# Fitting a minibinder to a CheW-like domain

The chemical problem at this site was how to cover a mixed surface. Strands bearing leucine, valine and proline lie beside loops rich in small residues, so a binder has to bury nonpolar side chains without stranding polar backbone groups that would otherwise bond to water.

The target was a CheW-like domain-containing protein from Roseobacteraceae: MSKKTYADLIPRLNSVVAFEMGGEQMALPTDVLREVLELPALTPVPCAGDFSAGLINIRGVVLPVADWRPLFRMEQKPADRETRILIIETTVNEKAMTVGVIAEKVHAIAEIDPETLRPVPAVGTRWPEGTLLAMARWNDNFVAIPDVVQIFENQIAAEPQLATVD

The starting minibinder had 68 residues: SKLKVTIFRIRGRDGNYYLVLVILDEDDDSDDLDLIVLDEKDPEDRRLFRRLVRKYKRLGASISFYSI

The predicted pose of the binder on its target:
């Protein structure tokens, strides 16, 4: 499973968005990136857990915004002028999903050298199991490459009540 | 104008799931959203949810669902 997604990552490394979260450098292939927004007004969901940052209305389309920092055991630093939302479009459980993800700062669109790819270390890693596809190097620093699909699959409950309302 | 109903199934702080409905006119680009928040485990809220979905389907609304 992880080997398959690792191999699929290599051709996508020619264009990534480099960003920061919790003082860590991260990168996502731009093929899932729809746009990067300055942080708009979010509508909080009163009952929601820490994974939900809220809801936004983007040109008449209401989208959820996720905050991955609690998942990575990072402090949820208050938003500032560098805060961005990465609008990600992907497929989770065979269903198209468009969602925002909070980034503390966006650096650049960049290329990652596939020769720098490394598996996530089994020992001494700070990263929870199943949250990263790989580690790499960019700009002489380590860069974490998150497994977007797995992160959202882990959050989705198996028995959604909406599926039976029909 | 046509209505859009967006429904989010969101895990709450208590570990329970909630159904959150946002109903907008298709011309409405307001960033101040009104939420209908329903507890998925509450039978009265489940009945209301079904009633709301049927109502807006009959009115021709487009309905979207997100689980997150």
């Amino acid at each position: 499973m992880s080997k398959k997604t690792y191999a699929d990552l290599i051709p996508r490394l020619n264009s990534v968005v480099a960003f920061e979260m919790g003082g860590e450098q991260m990168a996502l292939p731009t093929d899932v990136l729809r746009e990067v927004l300055e942080l708009p007004a979010l509508t909080p969901v009163p009952c929601a857990g820490d994974f939900s940052a809220g809801l936004i209305n983007i040109r008449g389309v209401v989208l959820p915004v996720a905050d991955w920092r609690p998942l990575f055991r990072m402090e949820q630093k208050p938003a500032d002028r560098e805060t961005r939302i990465l609008i990600i479009e992907t497929t989770v459980n065979e269903k198209a999903m468009t969602v925002g993800v909070i980034a503390e700062k966006v650096h650049a669109i960049a290329e990652i050298d596939p020769e720098t790819l490394r598996p996530v270390p089994a020992v001494g890693t700070r990263w929870p199991e199943g949250t990263l596809l790989a580690m790499a190097r960019w700009n002489d620093n380590f860069v974490a490459i998150p497994d977007v699909v797995q992160i959202f699959e882990n959050q989705i409950a198996a028995e959604p009540q909406l599926a039976t309302v029909d | 104008s046509k209505l859009k109903v967006t429904i989010f199934r969101i895990r709450g702080r208590d570990g329970n799931y909630y159904l959150v409905l946002v109903i907008l006119d298709e011309d409405d680009d307001s960033d101040d959203l009104d939420l209908i928040v329903l507890d998925e485990k509450d039978p009265e809220d489940r009945r209301l949810f079904r009633r709301l979905v049927r109502k807006y389907k009959r009115l021709g609304a487009s309905i979207s669902f997100y689980s997150i």

All structures and binding verdicts here are predictions from modeled interfaces, not measurements. Each design was built on, and compared with, the best one so far, which I call the reference. Swaps are always in the binder, and target residues are labeled as such.

## Design 1: I10M

The I10M form was predicted to perform on a par with the reference, here the starting sequence. On strand 1, isoleucine had rested against target V45 and A48, while methionine kept only V45. Binder F8, Y66 and I68 also shed contacts, apparently at little cost. The swap was not kept.

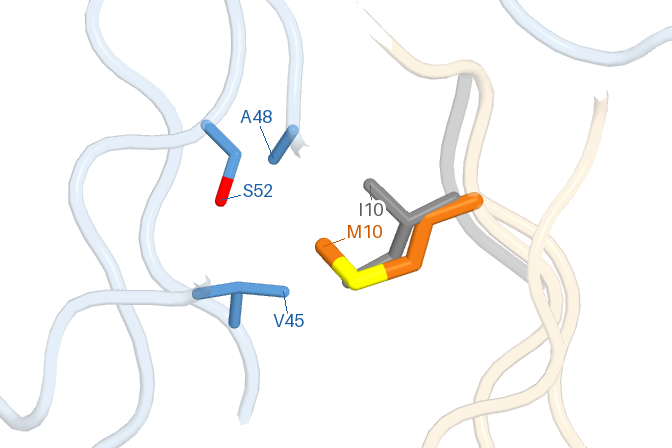
I10M, with the old side chain in gray, the new one in orange, and target V45, A48 and S52 in blue. In every panel, a dashed line is a polar contact in that particular model; the text goes by what most predictions agree on, which may be fewer bonds.

## Design 2: T6L, R11W, L33N, E40N

Applied to the reference, T6L, R11W, L33N and E40N strongly disfavored predicted binding. Previously, T6 had met target V62, R11 had formed a backbone hydrogen bond with target G49, L33 had covered target T43 and L55, and E40 had touched target Q161. The variant could not be placed reliably on the target, so no new contacts explain the drop.

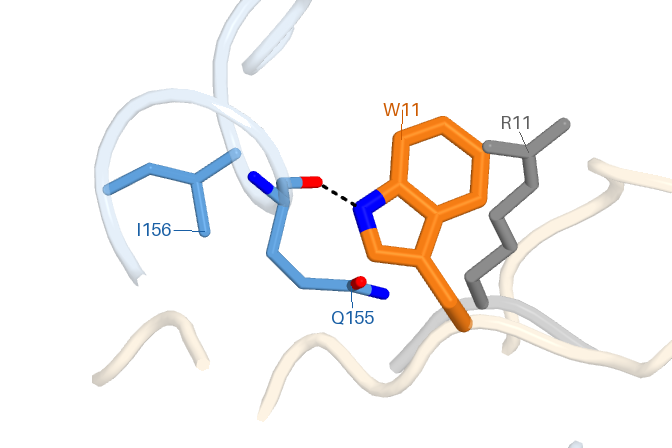
R11W beside target Q155 and I156.

## Design 3: F8I, R9Q, I10R, V53Y

The computed affinity of the F8I, R9Q, I10R and V53Y variant came out far behind the reference. On strand 1, F8 had spanned target L55, V62, L63 and P64, whereas isoleucine reached only L55. Helix position 53 let go of target V165, and R11 lost its bond to target G49. Q9 gained a bond to the target A158 backbone and R10 reached target S52, but such gains probably could not offset the lost packing and backbone pairing.

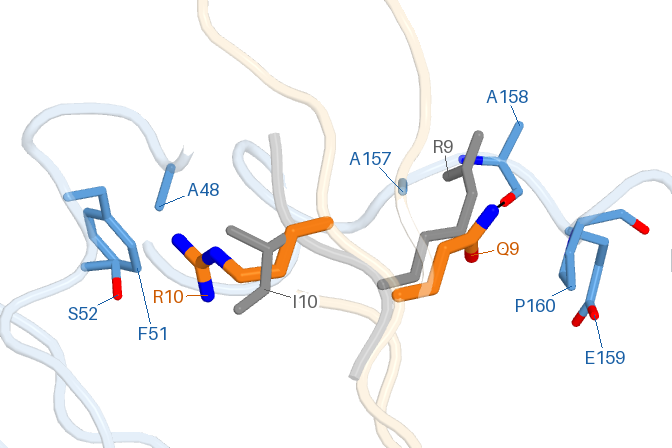
R9Q and I10R with target A48, F51, S52 and A157 through P160.

## Design 4: V22M

With V22M in place, the target was engaged far worse in the model than by the reference. This strand 2 position kept target V62 and added L55, but binder S30 lost its bond to target N57, and L35 left target T43. The longer side chain may have wedged the neighboring binder loop away.

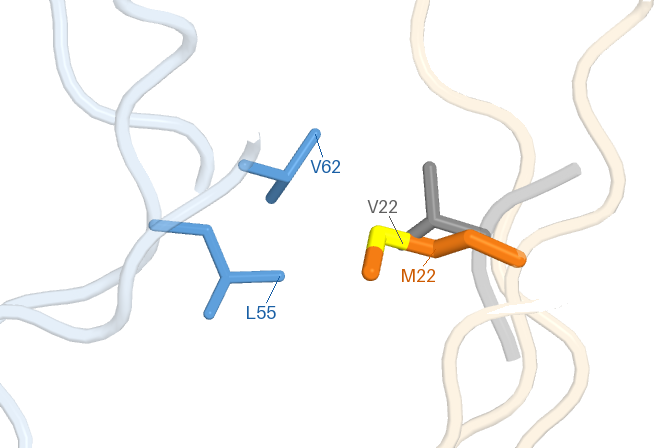
V22M facing target L55 and V62.

## Design 5: Y17F, Y18L, L24Q, V37A

What Y17F, Y18L, L24Q and V37A did, basically, was boost predicted binding. On strand 2, L18 lay against target C47 and A48, where tyrosine had met only C47. The other three positions made glancing contacts before and after. Elsewhere, some strand 1 packing was lost, but R11 gained a bond to the target Q155 backbone, V20 met target V45, and L33 met target N57. No swap could be credited alone, and all four entered the new reference.

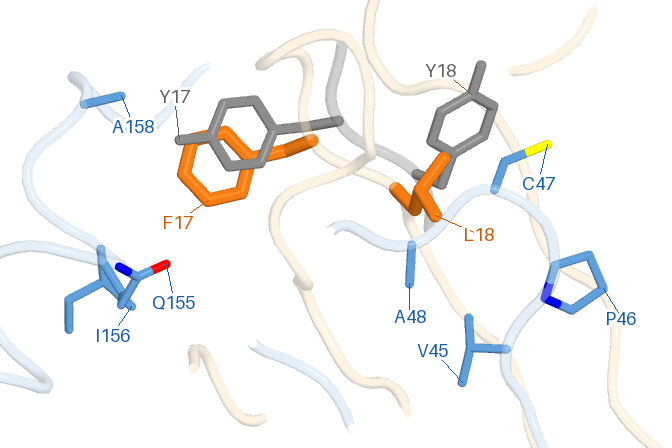
Y17F and Y18L near target V45 through A48, Q155 and I156.

## Design 6: R13K, S67D

The form carrying R13K and S67D performed about as well as the reference in the prediction. Lysine preserved the binder loop's packing and backbone bond with target C47, and D67 on strand 4 sat against target I156 as serine had. Neither swap was kept.

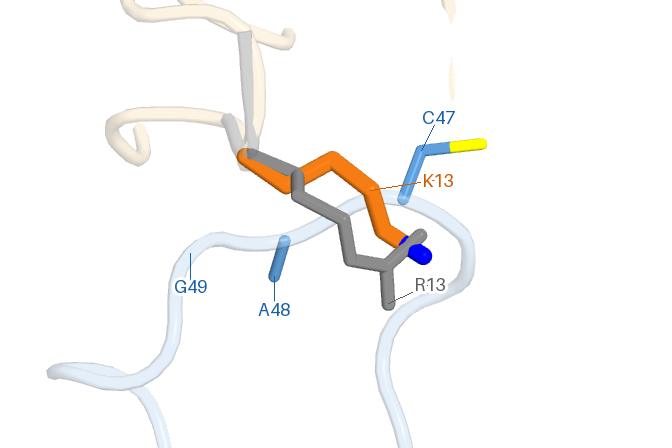
R13K alongside target C47, A48 and G49.

## Design 7: G12A, R13K

Applied together, G12A and R13K were predicted to be binding-neutral, and the reference stood. Like glycine, A12 only grazed target C47, A48 and G49, while K13 again held the backbone bond. There seemed to be room for a methyl group at this end of strand 1, but no reward for it.

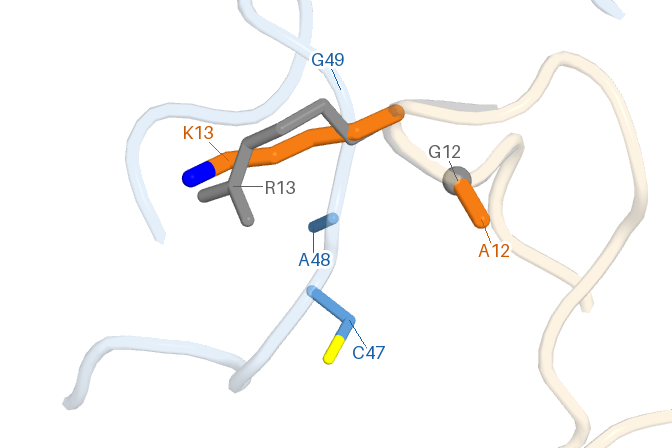
G12A and R13K opposite target C47, A48 and G49.

## Design 8: F49W

The modeled affinity of the F49W variant came out even with the reference. From the binder's helix, phenylalanine had touched target L162 and V165, and tryptophan touched A163 instead. The larger ring appeared to trade one patch for another, and it was not kept.

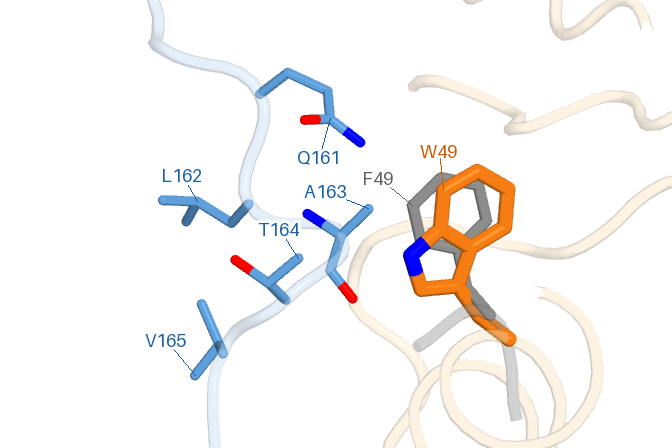
F49W next to target Q161 through V165.

## Design 9: I10W, F17H, D28Y, F65H

With I10W, F17H, D28Y and F65H in place, predicted engagement was far worse than for the reference. I10 had made only light contacts, whereas tryptophan pressed against target V45, S52, G54, L55 and P64. H17 met target A157, position 65 moved from target L162 to A163, and Y28 stayed off the interface. Tryptophan may have crowded the patch used by binder F8, although replacing two phenylalanines with more polar rings could also have hurt.

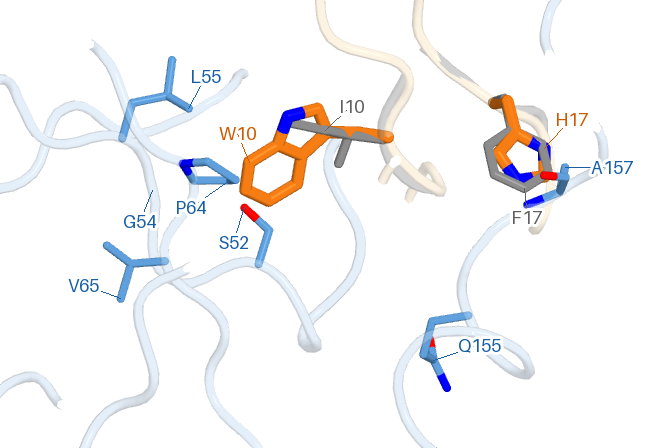
I10W and F17H with target S52, G54, L55, P64, Q155 and A157.

## Design 10: K4D, R11L, Q24R, F65L

The net effect of K4D, R11L, Q24R and F65L was to reduce predicted binding. D4 lost lysine's hydrogen bond to the target G60 backbone. L11 kept the backbone pairing with target G49 but lost the bond to target Q155. L65 gave up target L162, while position 24 remained peripheral. Lysine and arginine side chains can donate hydrogen bonds to backbone carbonyls, which aspartate and leucine cannot, so those losses plausibly contributed.

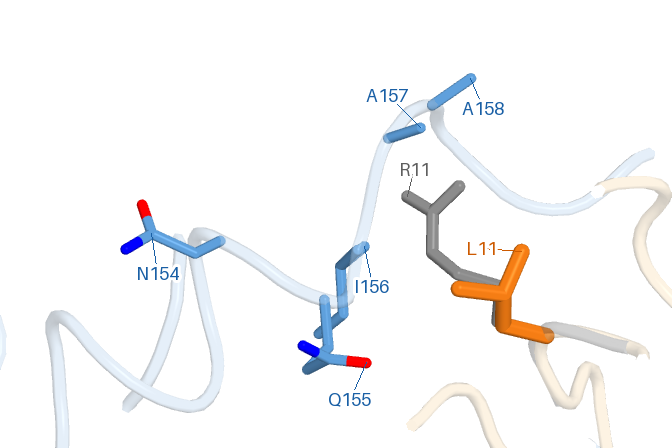
R11L beside target N154 through A158.

## Design 11: L35P

Against the target, the L35P form was predicted to outperform the reference. Leucine in this loop had only skimmed the surface, but proline settled onto target T43 and L55. Nearby, L33 gained target I56 and A37 closed onto target P46. Proline restricts the backbone, which may have held the loop in a better-fitting shape. This became the reference.

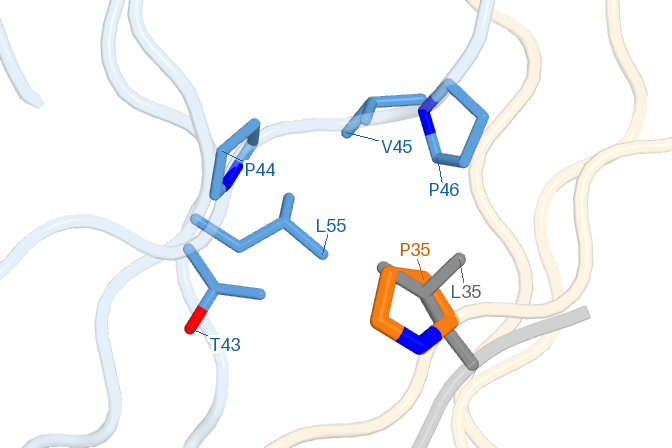
L35P with target T43 through P46 and L55.

## Design 12: I10M, I68V

Added to that reference, I10M and I68V favored binding in the model. M10 turned a glancing contact with target V45 into a steady one, and R11 added packing against target Q155. At the binder's C terminus, valine kept target P64 but gave up V99 and F152.

I10M had been neutral in design 1, but the background differed, so the gain cannot be assigned to either swap. Both were carried into the new reference.

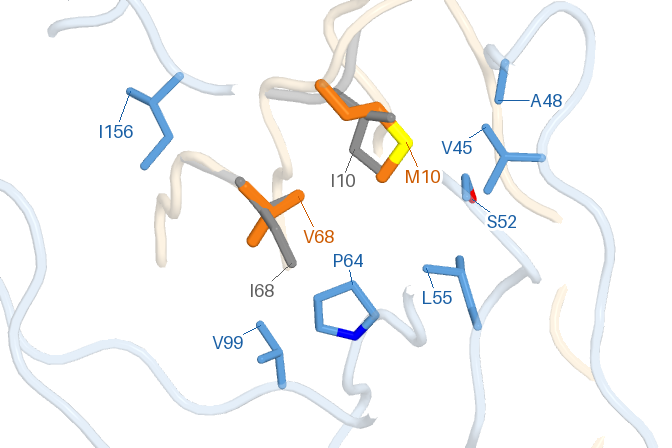
I10M and I68V with target V45, A48, L55, P64 and V99.

## Design 13: D31N

Set against the reference, the predicted affinity of D31N came out level. Either loop residue merely brushed target N57, suggesting that the charge mattered little here. The swap was dropped.

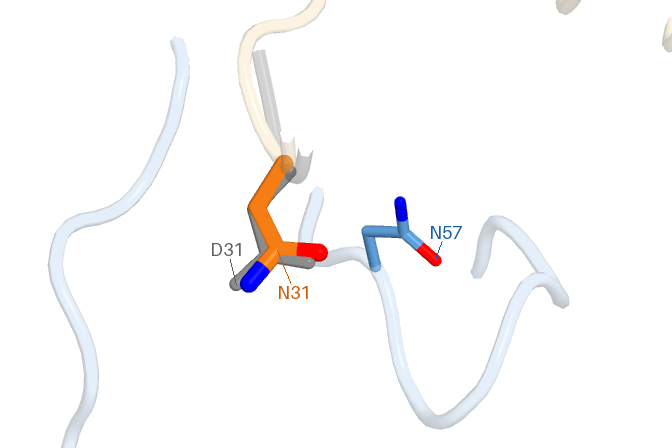
D31N near target N57.

## Design 14: D31E, I36V

With D31E and I36V in place, the modeled binder engaged the target about as well as the reference did. E31 gained a hydrogen bond through its backbone to target N57, with no evident benefit. Position 36 on strand 3 had no lasting target contact either way. Neither swap was retained.

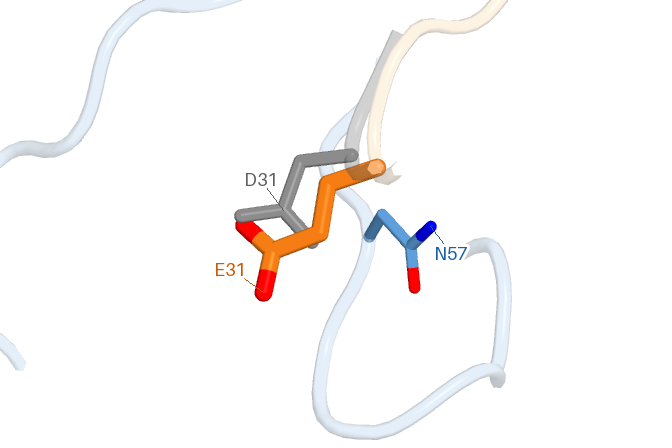
D31E near target N57.

## Design 15: R46M

R46M basically left predicted binding as it was, and the reference stayed put. Neither side chain at this helix position held on to the target, which probably explains the indifference.

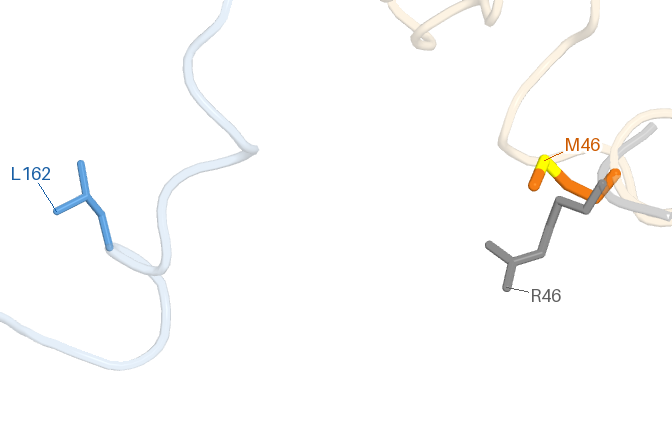
R46M shown with target L162.

## Design 16: R13N

The R13N form was computed to perform on a par with the reference and was not kept. Asparagine preserved both the packing and the backbone bond with target C47, although R11 stopped leaning on target Q155. Together with R13K, this suggested that position 13 worked largely through its main chain.

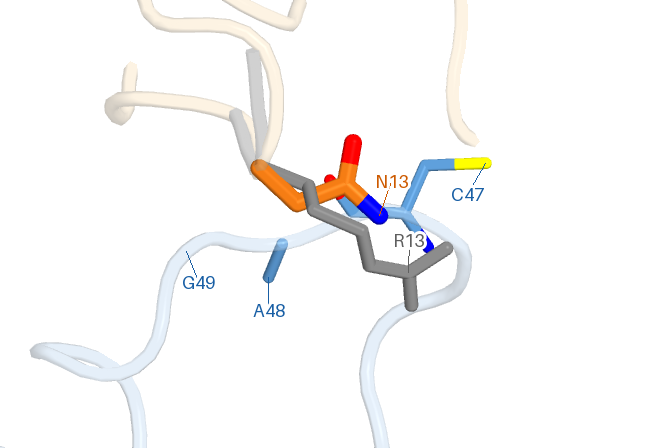
R13N alongside target C47, A48 and G49.

## Design 17: G12Q, F65W

Introducing G12Q and F65W sharply disfavored predicted binding. W65 reached target P160 and L162, where phenylalanine now had no steady contact. Q12 still only grazed the target, but its neighbor R13 lost both packing and backbone bonding with target C47, forming a salt bridge with target D50 instead. Glutamine may have disrupted a spot that tolerated alanine, though W65 could share the blame.

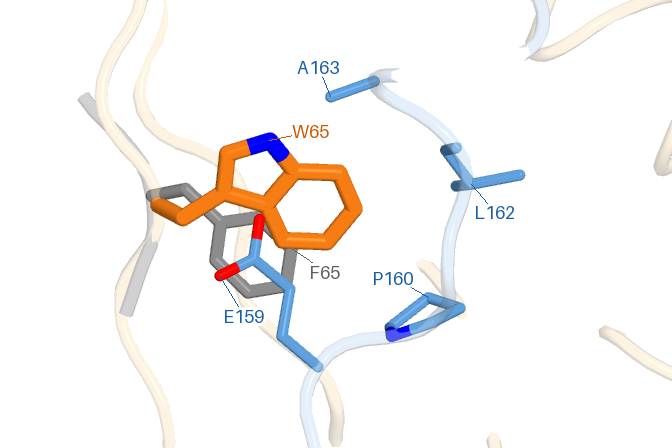
F65W with target E159, P160, L162 and A163.

## Design 18: L33Y, E40H

The expected affinity of the L33Y and E40H variant fell behind the reference. L33 had nestled among target T43, L55, I56, N57 and V62. Tyrosine kept only T43 and V62, adding a hydrogen bond to the former, while H40 lost a faint contact with target P160. The flat, polar-tipped ring probably fitted less well than leucine, although it was not tested alone.

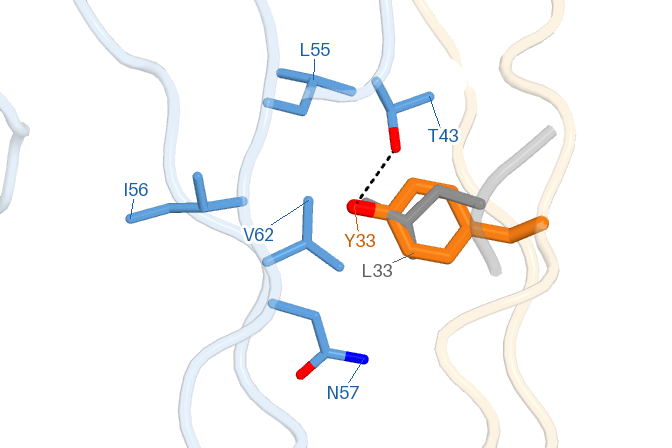
L33Y among target T43, L55, I56, N57 and V62.

## Design 19: V68E

With V68E in place, the target was predicted to be engaged far worse than by the reference. Valine had rested on target P64, but glutamate found no stable partner, and R11 lost its bond to the target Q155 backbone. New contacts around target P160 did not compensate. A carboxylate likely costs too much to bury on a nonpolar patch that accepted isoleucine and valine.

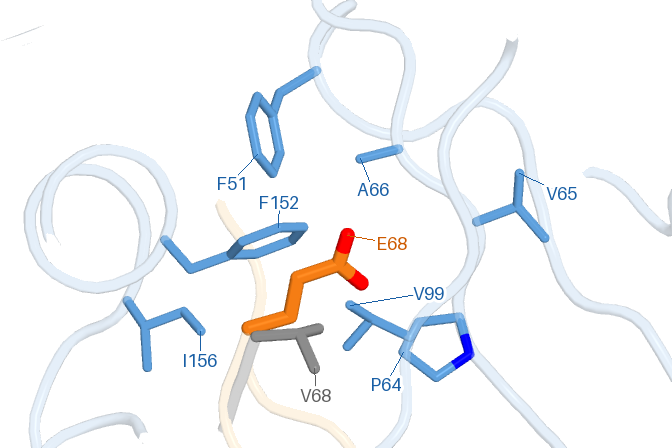
V68E with target F51, P64, V99, F152 and I156.

## The best design

Design 12 was the best overall, with predicted binding far better than the start. It carried I10M, Y17F, Y18L, L24Q, L35P, V37A and I68V.

Its sequence was: SKLKVTIFRMRGRDGNFLLVLVIQDEDDDSDDLDPIALDEKDPEDRRLFRRLVRKYKRLGASISFYSV

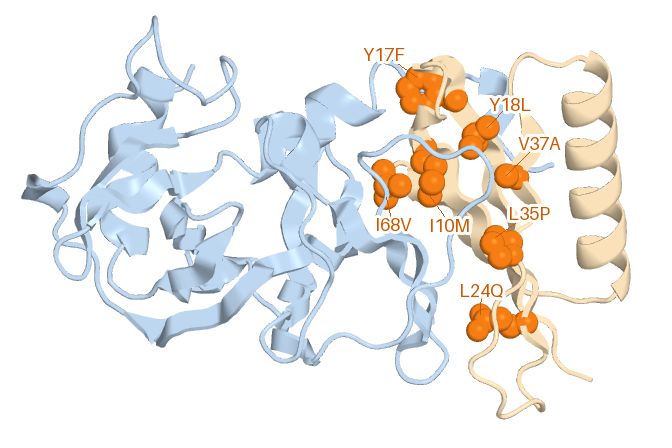
The final complex, with the target in pale blue, the binder in pale orange, and side chains that differ from the start as orange spheres.

## What this target wants from a binder

The predictions favor closely fitted nonpolar side chains over target T43, L55, V62 and P64. In the binder, that means an aromatic F8, a compact V22, leucine at 33, proline at 35 and a small aliphatic residue at 68. Single swaps support the choices at 22, 35 and 68, while the others rest on grouped changes. Binder M10, L18, V20 and A37 extend this nonpolar cover across target V45 through A48.

Around that center, the models favor hydrogen bonds to the target's backbone. The main chain at binder positions 11 and 13 pairs with target G49 and C47, while long donor side chains reach further: K4 and Q24 to target G60, and R11 to target N154 and Q155. Binder positions 13, 31, 36, 46, 49 and 67 tolerated the swaps tried.

The predictions argue most clearly against a longer side chain at binder position 22 and a negative charge at 68. More tentatively, they disfavor tryptophan or arginine at 10, glutamine at 12, polar replacements at 33, and removing the donors at 4 and 11. Extra contacts alone were a poor guide, so check what each swap displaces as well as what it touches.